Designing an antibody Fv against a helix-turn-helix domain

An arginine, long and positively charged, sat on a strand of the binding site among hydrophobic and acidic residues. It belonged to the target, a helix-turn-helix domain from Pseudomonadota. Nothing was measured: all structures and binding effects were computational predictions.

Target: MNTIQASKLFESLSSPIRLAIFQQLTAAGSTGMIAGDLAKQLNLAPNNVSFHLKSLLHSGLVRVVQEGRHMRYFAELDLMMALTHFLTQNCCSQTGESCQ

Starting antibody: VH: QVQLVQSGAEVKKPGSSVKVSCKASGGGIGDYLNSWVRQAPGQGLEWMGWIRENSAIFNYAQKFQGRVIITADESSNTAYMELNSLKSEDTAVYYCAKLQSGLEEEKGQPHLVYKMIWGQGTMVTVSS VL: DIVLTQTPLSLPVSLGDQASISCRSSQSLLSSSGYTYLHWYLQKPGQSPKLLIYKVSNRDSGVPDRFSGSGSGTDFTLKISRVEAEDLGVYFCSQYFPYTPETFGAGTKLELK

Predicted structure:
């Protein structure tokens, strides 16, 4: 992962609503959530949720698969972990500090 | 089911460039990752790079840095791989591939899975 | 960088034999999502690679049940319980993960004695 890639991921997460959606999807894990359940859980209008899901999809932090008449959304957990490692990759190269 | 159709075979001289196209049809929403792999005659598979087709995000194998350019045109669902400064060692079949997302049922619940779908390959011959 | 080492590189068989192909990874292939993205492909002459097994042990659609995959962590095995003529070709193990480099084993040629 490089700085350009990481910057685009952070830009996608720079919204409180997109952060909340992403956290719901990370909690759902590999089973994911449909947009209607996300809207209900977050008490948001469905169009508002759909708008923010498009941004998350574009960045690659979220994936979508068609399930019959519904779209099921998933967090890309391993991309998130790669972003976390990118931020911390040099943290523990300094003496006297512990990083995770 | 996604289908990938690549451009036809090419014969090139050393020092020239080649641009291979890969047109996708039938892919799902959010399946934007396109990968390129080559196979020299009698050799194994060699990853060249990938692009996320709806953005400027890409990653190239170190061996091809500075020589490969992978691009995508969303309006035509077509990705391109351009390889510059061709050498005889670049004679190979060039494959495009697309990461397809799907659902697999596990203990009565749907789970996300990834499968790589391959194009038919494009033979590129580099000879003097 | 992840290195996949296949053994053997050539596997001569008679029709009806059991065949076994090993793939060893330089690192664990268990992802943070809990899945192991290790796959097996068959490539016949003049054709693109065809998926046989995904995520270690799952047969792709239309793959006969004589093919089975197993393993965990760094060691993986593809088995063919009864080799048929249509099974001849080159077998590759592969690992891929979204947004990371894809890697391949060198291949195992399954051929008649």
């Amino acid at each position: 992962m490089n700085t350009i890639q990481a910057s685009k991921l952070f830009e996608s997460l720079s919204s409180p609503i997109r952060l909340a959606i992403f956290q719901q999807l990370t909690a759902a894990g590999s089973t994911g959530m449909i947009a209607g359940d996300l809207a209900k859980q977050l008490n948001l209008a469905p169009n508002n949720v759909s708008f923010h899901l498009k941004s998350l999809l574009h960045s690659g932090l979220v994936r979508v698969v068609q399930e019959g008449r519904h779209m099921r959304y998933f967090a890309e957990l391993d991309l998130m972990m790669a972003l976390t490692h990118f931020l911390t990759q040099n943290c523990c190269s300094q003496t006297g500090e512990s990083c995770q | 089911q996604v289908q990938l159709v690549q451009s036809g075979a090419e014969v090139k001289k050393p020092g020239s460039s080649v641009k291979v196209s890969c047109k996708a049809s039938g892919g799902g929403i959010g399946d934007y990752l396109n990968s390129w792999v080559r196979q020299a005659p009698g050799q194994g598979l060699e990853w060249m790079g990938w692009i996320r087709e709806n953005s400027a995000i890409f990653n190239y194998a170190q061996k091809f840095q500075g020589r490969v350019i992978i691009t995508a045109d969303e309006s035509s669902n077509t990705a391109y791989m351009e390889l510059n400064s061709l050498k005889s060692e670049d004679t190979a079949v060039y494959y495009c591939a697309k990461l397809q997302s799907g659902l697999e049922e596990e203990k009565g619940q749907p789970h996300l899975v990834y499968k790589m779908i391959w194009g038919q390959g494009t033979m590129v011959t580099v000879s003097s | 960088d992840i290195v996949l080492t296949q053994t053997p590189l050539s596997l001569p068989v008679s029709l009806g034999d059991q065949a076994s192909i090993s793939c060893r990874s330089s690192q664990s292939l268990l992802s943070s999502s809990g899945y192991t993205y290790l796959h097996w492909y068959l490539q016949k002459p003049g054709q693109s690679p065809k998926l046989l097994i995904y995520k270690v042990s799952n047969r792709d659609s239309g793959v006969p049940d004589r093919f089975s995959g197993s393993g965990s962590g760094t060691d993986f095995t593809l088995k063919i319980s009864r080799v048929e003529a249509e099974d001849l070709g080159v077998y590759f193990c592969s690992q891929y993960f979204p947004y990371t480099p894809e890697t391949f084993g060198a291949g195992t040629k399954l051929e008649l004695k």

Antibody residues are marked VH or VL and numbered sequentially along each chain, without an antibody numbering scheme; unmarked residues are the target's. Each variant was made from, and compared with, the parent sequence, meaning the best design up to that point.

1. With tyrosine in place of VH Leu103, the complex was predicted to form less readily. This CDR-H3 leucine had rested against Val65, Glu67 and Phe74 on the target's strands. The variant could not be placed reliably; perhaps the larger ring did not fit there.

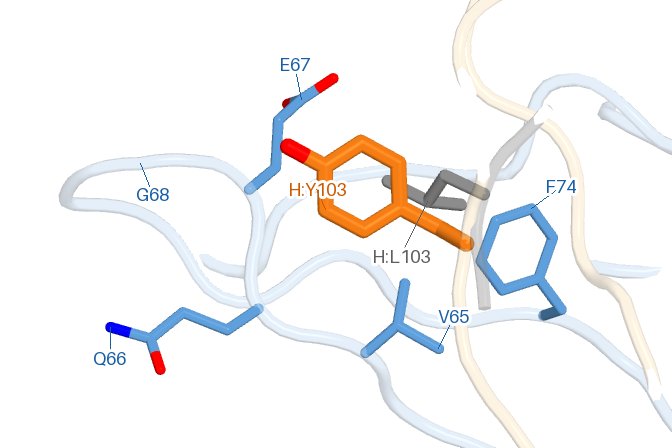
Tyrosine in place of VH Leu103 near Val65, Glu67 and Phe74, with old side chains gray, new ones orange and target residues blue in all close-ups. The close-ups each come from a single predicted structure, whose polar contacts are dashed; a bond that most other predictions lack is treated as absent in the text.

2. Arginine in place of VH Pro110, phenylalanine in place of VH Leu112 and lysine in place of VL Ser33 were a probable impairment. The proline had touched Arg72, the leucine Phe74, and the serine had hydrogen-bonded to Asp78. Like charges near Arg72 may have hurt, but no dependable complex emerged to show it.

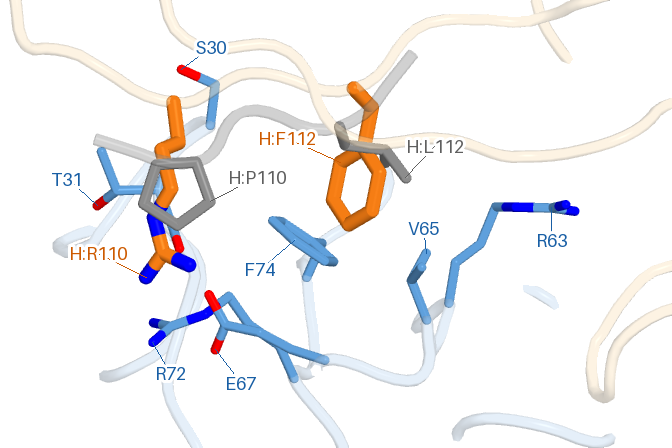
Arginine at VH 110 and phenylalanine at VH 112, overlaid on the parent's pose near Arg72 and Phe74.

3. The complex bearing tryptophan in place of VH Ile57, valine in place of VH His111 and aspartate in place of VH Tyr114 was likely tighter. In CDR-H2, the isoleucine had reached only Gln5, whereas tryptophan spread over Met1, Gln5, Leu9 and Leu79. The aspartate gave up tyrosine's hydrogen bond to Glu76 but formed a salt bridge with Arg63, while the valine lost histidine's hydrogen bond to Ser30. Hydrophobic burial and charge pairing plausibly outweighed the losses, though neither was isolated. This became the parent sequence.

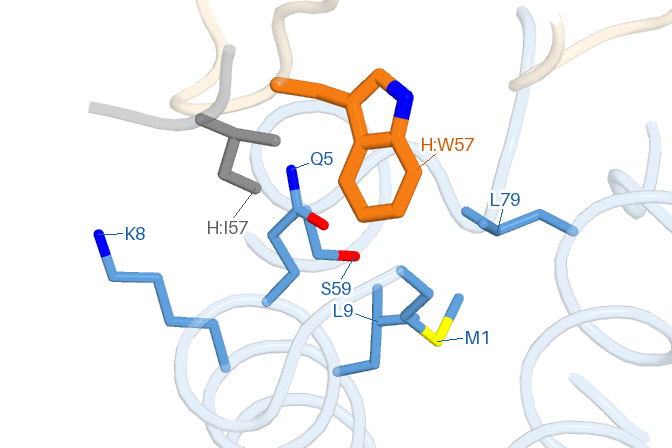
Tryptophan in place of VH Ile57 beside Met1, Gln5, Leu9 and Leu79.

4. Glycine in place of VH Ala56 made little difference to predicted binding. The alanine had only grazed His58, and glycine made no lasting contact, so the methyl group seemed dispensable. The parent sequence was kept.

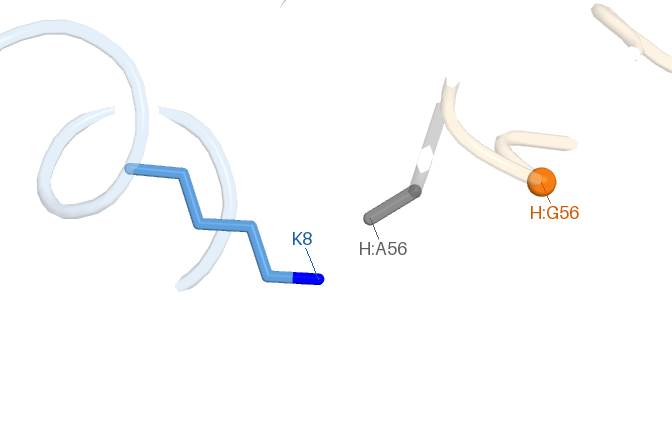
Glycine in place of VH Ala56 near Lys8.

5. Under alanine in place of VH Asp31, isoleucine in place of VH Phe58, phenylalanine in place of VH Leu112 and asparagine in place of VH Asp114, predicted affinity fell sharply. The two aspartates and the leucine had all contacted Arg63, while VH Phe58 had merely brushed Gln5. No reliable pose remained. Removing negative charge around Arg63, including the salt bridge, was a plausible but unproven cause.

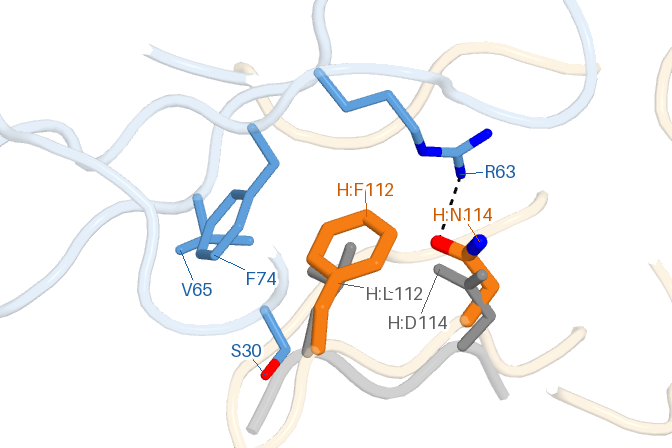
Phenylalanine at VH 112 and asparagine at VH 114 near Arg63 and Phe74.

6. The binder received phenylalanine in place of VL Tyr99, with no net effect on modelled binding. This CDR-L3 ring lost contact with Glu76 but stayed against Leu79, suggesting that the hydroxyl contributed little in this parent. The change was not retained.

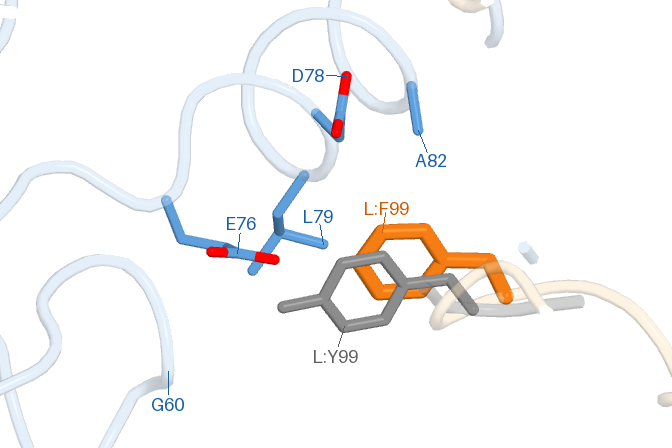
Phenylalanine in place of VL Tyr99 near Glu76 and Leu79.

7. With glutamine in place of VH Trp57, leucine in place of VL Ser31 and asparagine in place of VL Ser33, the complex was expected to form far less readily. Both CDR-L1 serines had lain by Asp78, with VL Ser33 hydrogen-bonded to it. The variant had no trustworthy pose. Polar glutamine was presumably a poor substitute for tryptophan over Met1, Leu9 and Leu79, though the other changes may have contributed.

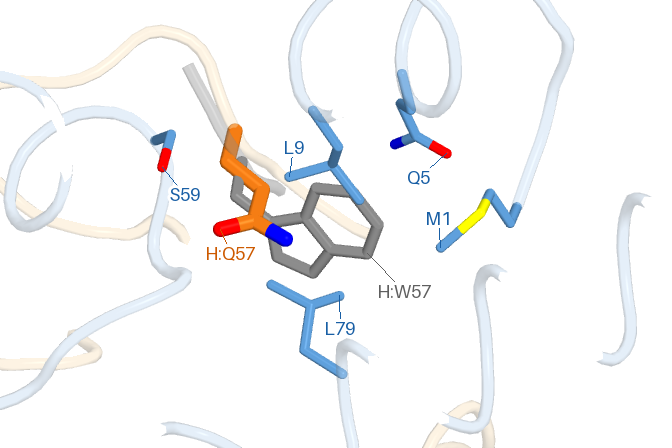
Glutamine in place of VH Trp57, overlaid on the parent's pose near Met1, Leu9 and Leu79.

8. Serine in place of VH Gly28, serine in place of VH Trp57 and isoleucine in place of VL Tyr99 were a likely setback. The glycine had made no steady contact, but both rings had lain against Leu79. Losing them together may explain why the variant could not be positioned with confidence.

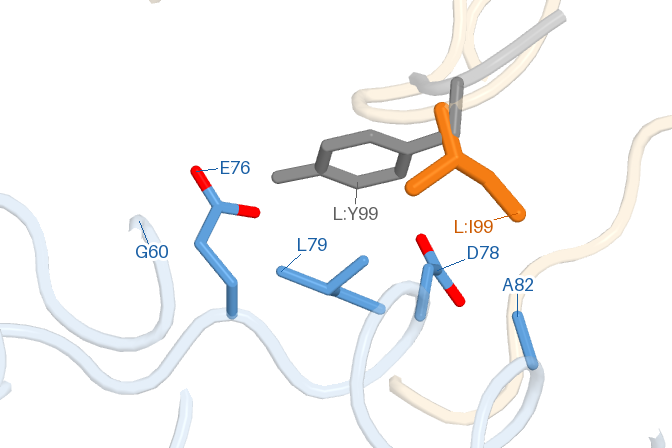
Isoleucine in place of VL Tyr99 near Glu76 and Leu79.

9. The complex bearing glutamate in place of VH Ser101, valine in place of VH Leu103 and lysine in place of VL Ser31 was likely much looser. The leucine had covered Val65, Glu67, Arg72 and Phe74; the VH serine had skimmed Arg63 and Val65, and the VL serine Asp78. The new charges looked complementary to Arg63 and Asp78, yet no credible pose resulted, and the contacts did not explain why.

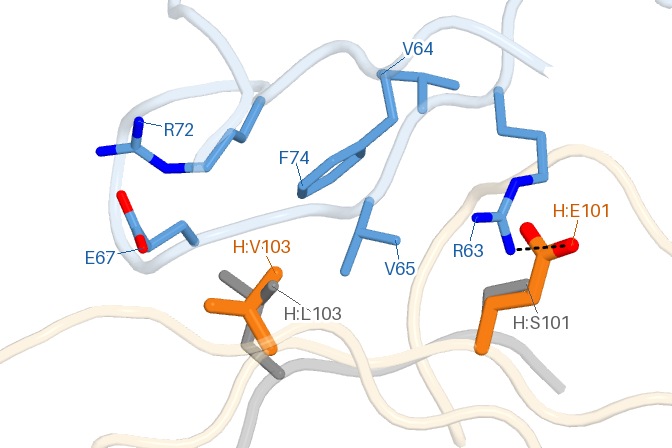
Valine at VH 103 and glutamate at VH 101 near Arg63, Val65 and Phe74.

10. Threonine in place of VH Gly102 left computed binding about the same. Both residues only grazed Val65, so the added side chain apparently found little to grip. The parent sequence stood.

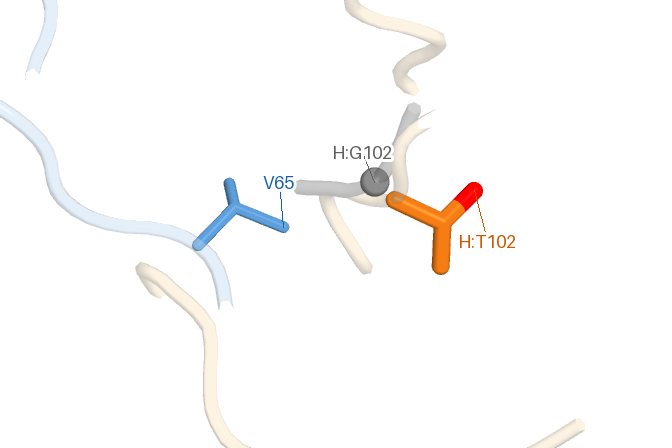
Threonine in place of VH Gly102 beside Val65.

11. Under serine in place of VH Gly30, predicted affinity hardly moved. Either residue made only glancing contact with Val64, suggesting a peripheral position in CDR-H1. The serine was not kept.

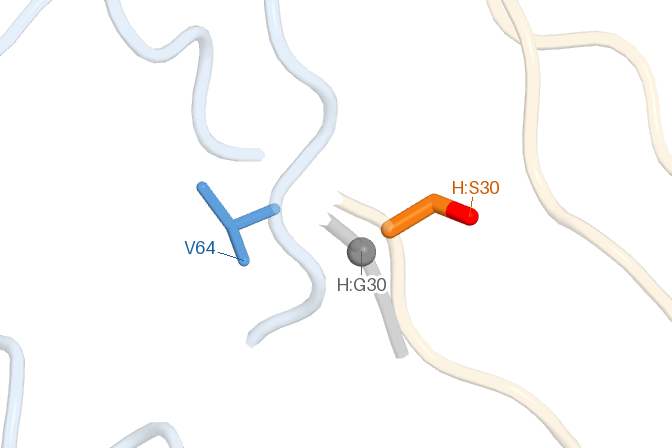
Serine in place of VH Gly30 beside Val64.

12. The next variant had phenylalanine in place of each of VH Ile29, VH Asn34 and VL Tyr99, and aspartate in place of VL Ser33; no net effect on binding was predicted. VH 29 still touched Met71, VH 34 remained out of contact, and VL 99 added Gly60 to its neighbours. The aspartate lost serine's hydrogen bond to Asp78, but VL Ser32 gained one, perhaps compensating. None of these changes was carried forward.

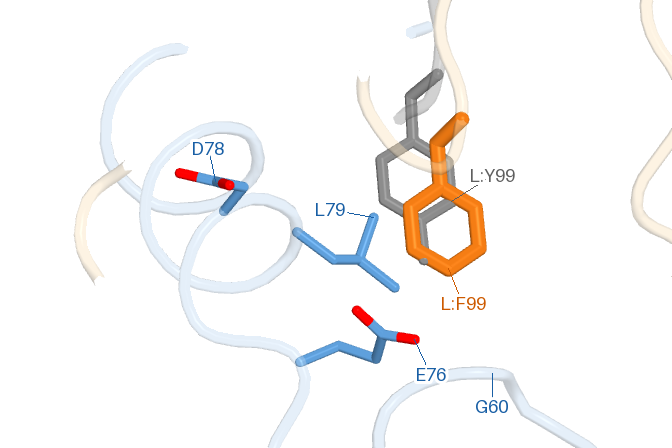
Phenylalanine in place of VL Tyr99 near Gly60, Glu76 and Leu79.

13. With histidine in place of VL Tyr35, the complex was predicted to form about as readily. Only a faint contact with Ser30 disappeared, and the parent sequence was retained.

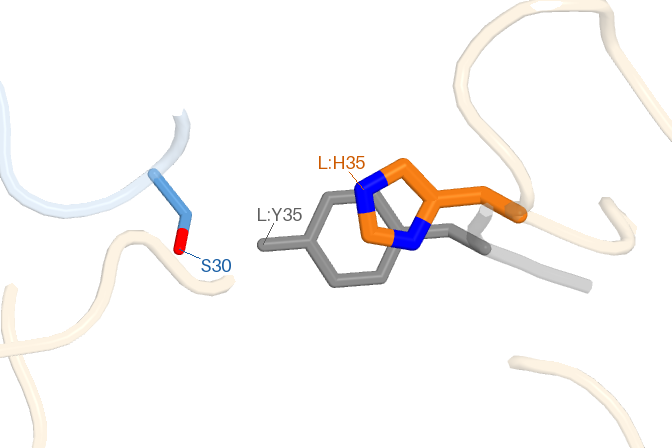
Histidine in place of VL Tyr35 near Ser30.

14. Proline in place of VH Asn54, isoleucine in place of VH Ser55, valine in place of VH Leu103 and arginine in place of VH Leu112 were a probable improvement. The proline settled against His58, which asparagine had only brushed, and position 55 shifted from His58 to hydrophobic Leu9. Valine kept Val65 and Phe74 but released Glu67 and Arg72. The arginine preserved leucine's contact with Phe74 and added a salt bridge to Glu76 and a backbone hydrogen bond with Ser30, despite lying near the like charge of Arg63. Its long aliphatic stem and charged tip seemed suited to this mixed surface, although credit could not be divided. Valine's presence also showed that it was tolerable in a setting other than variant 9. This became the parent sequence.

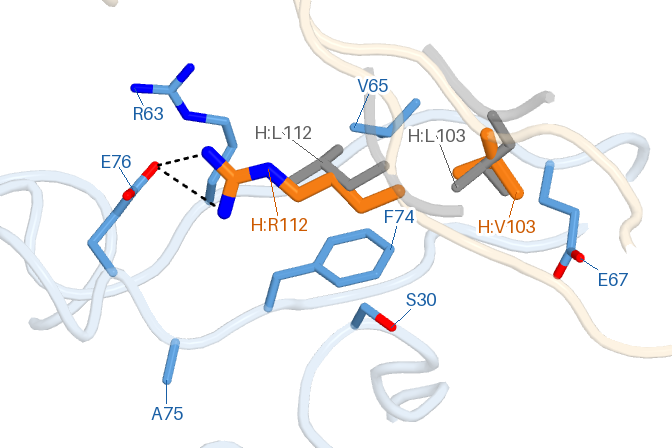
Arginine at VH 112 and valine at VH 103 near Ser30, Val65, Phe74 and Glu76.

15. The complex bearing leucine in place of both VH Val103 and VH Arg112, aspartate in place of VL Ser33 and phenylalanine in place of VL Tyr99 was likely far looser. The valine had touched Val65 and Phe74, and the tyrosine Asp78, Leu79 and Ala82. The changes removed the partner for the Glu76 salt bridge and put an acid where serine had bonded to Asp78. No reliable pose was found. Since both VL changes had been tolerated in variant 12, the CDR-H3 reversions or the altered context came under suspicion.

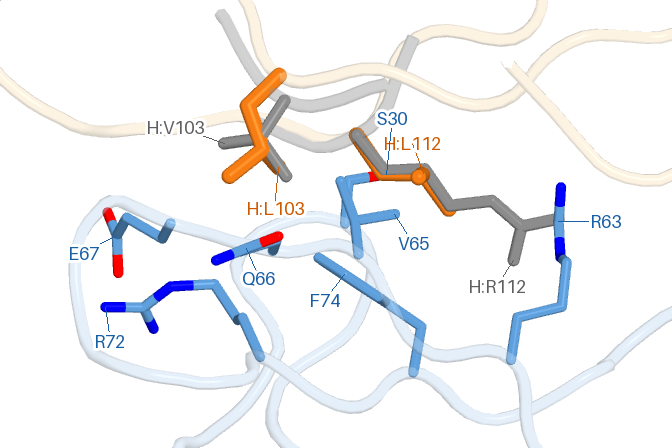
Leucines at VH 112 and VH 103 near Arg63, Val65 and Phe74.

16. Tyrosine in place of VH Arg52 brought a gain in predicted binding. The arginine had hydrogen-bonded to the backbone of Gly60 but sat close to Arg63. Tyrosine kept that bond, removed the like charge and leaned against Leu79. The gain belonged to this single change, probably through less repulsion and more hydrophobic contact. This became the parent sequence.

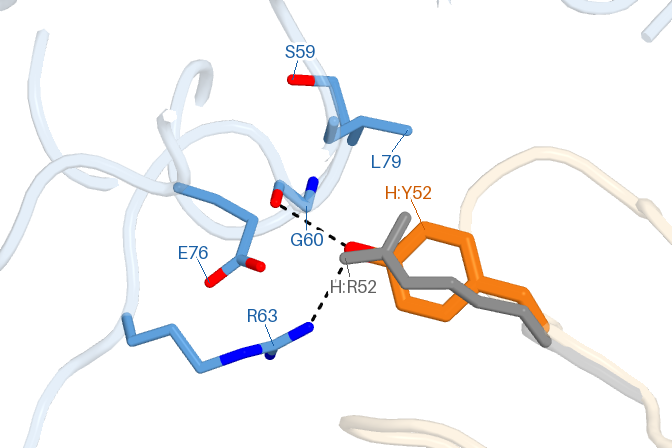
Tyrosine in place of VH Arg52 near Gly60, Arg63 and Leu79.

17. Under tyrosine in place of VH Ile29, predicted affinity declined. The isoleucine had no persistent contact in this parent, whereas tyrosine reached Val64 and Met71. VH Gly30 gained a backbone hydrogen bond to Arg63, but VH Tyr32 and VH Arg112 stopped resting against that residue. The new contacts may have come at the expense of a better central fit.

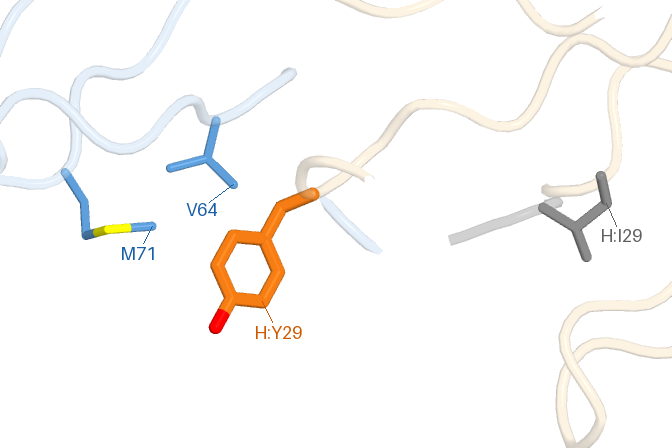
Tyrosine in place of VH Ile29 near Val64 and Met71, with the parent overlaid on the variant's pose.

The best design was variant 16, which accumulated the changes of variants 3, 14 and 16. It was predicted to bind far better than the starting antibody, although its modelled interface was only moderately certain.

Final antibody: VH: QVQLVQSGAEVKKPGSSVKVSCKASGGGIGDYLNSWVRQAPGQGLEWMGWIYEPIAWFNYAQKFQGRVIITADESSNTAYMELNSLKSEDTAVYYCAKLQSGVEEEKGQPVRVDKMIWGQGTMVTVSS VL: DIVLTQTPLSLPVSLGDQASISCRSSQSLLSSSGYTYLHWYLQKPGQSPKLLIYKVSNRDSGVPDRFSGSGSGTDFTLKISRVEAEDLGVYFCSQYFPYTPETFGAGTKLELK

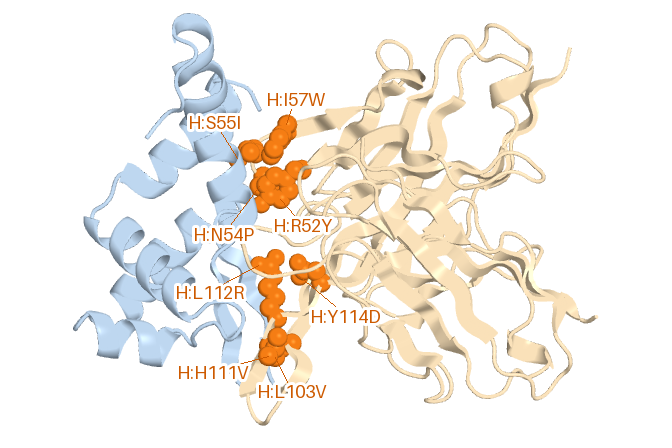
The final complex, with the target pale blue, the antibody pale orange and side chains that differ from the start shown as orange spheres.

For this target, the predictions favored hydrophobic coverage of the helical surface around Leu9 and Leu79: tryptophan at VH 57, isoleucine at VH 55 and tyrosine at VH 52, flanked by proline at VH 54 and an aromatic ring at VL 99. On the strands, they favored a modest aliphatic residue at VH 103 against Val65 and Phe74, and arginine at VH 112 reaching Glu76. Serine at VL 33 supplied a hydrogen bond to Asp78. Aspartate at VH 114 arrived with a gain, though its salt bridge to Arg63 was not among the final contacts. Of the retained changes, only the VH 52 tyrosine was tested alone.

The predictions argued against tyrosine at VH 29 or VH 103, and against a positive charge at VH 52, where it neighboured Arg63. Less directly, they disfavored polar replacements for VH Trp57 and phenylalanine at VH 112. Small changes at lightly touching edge positions offered no predicted benefit.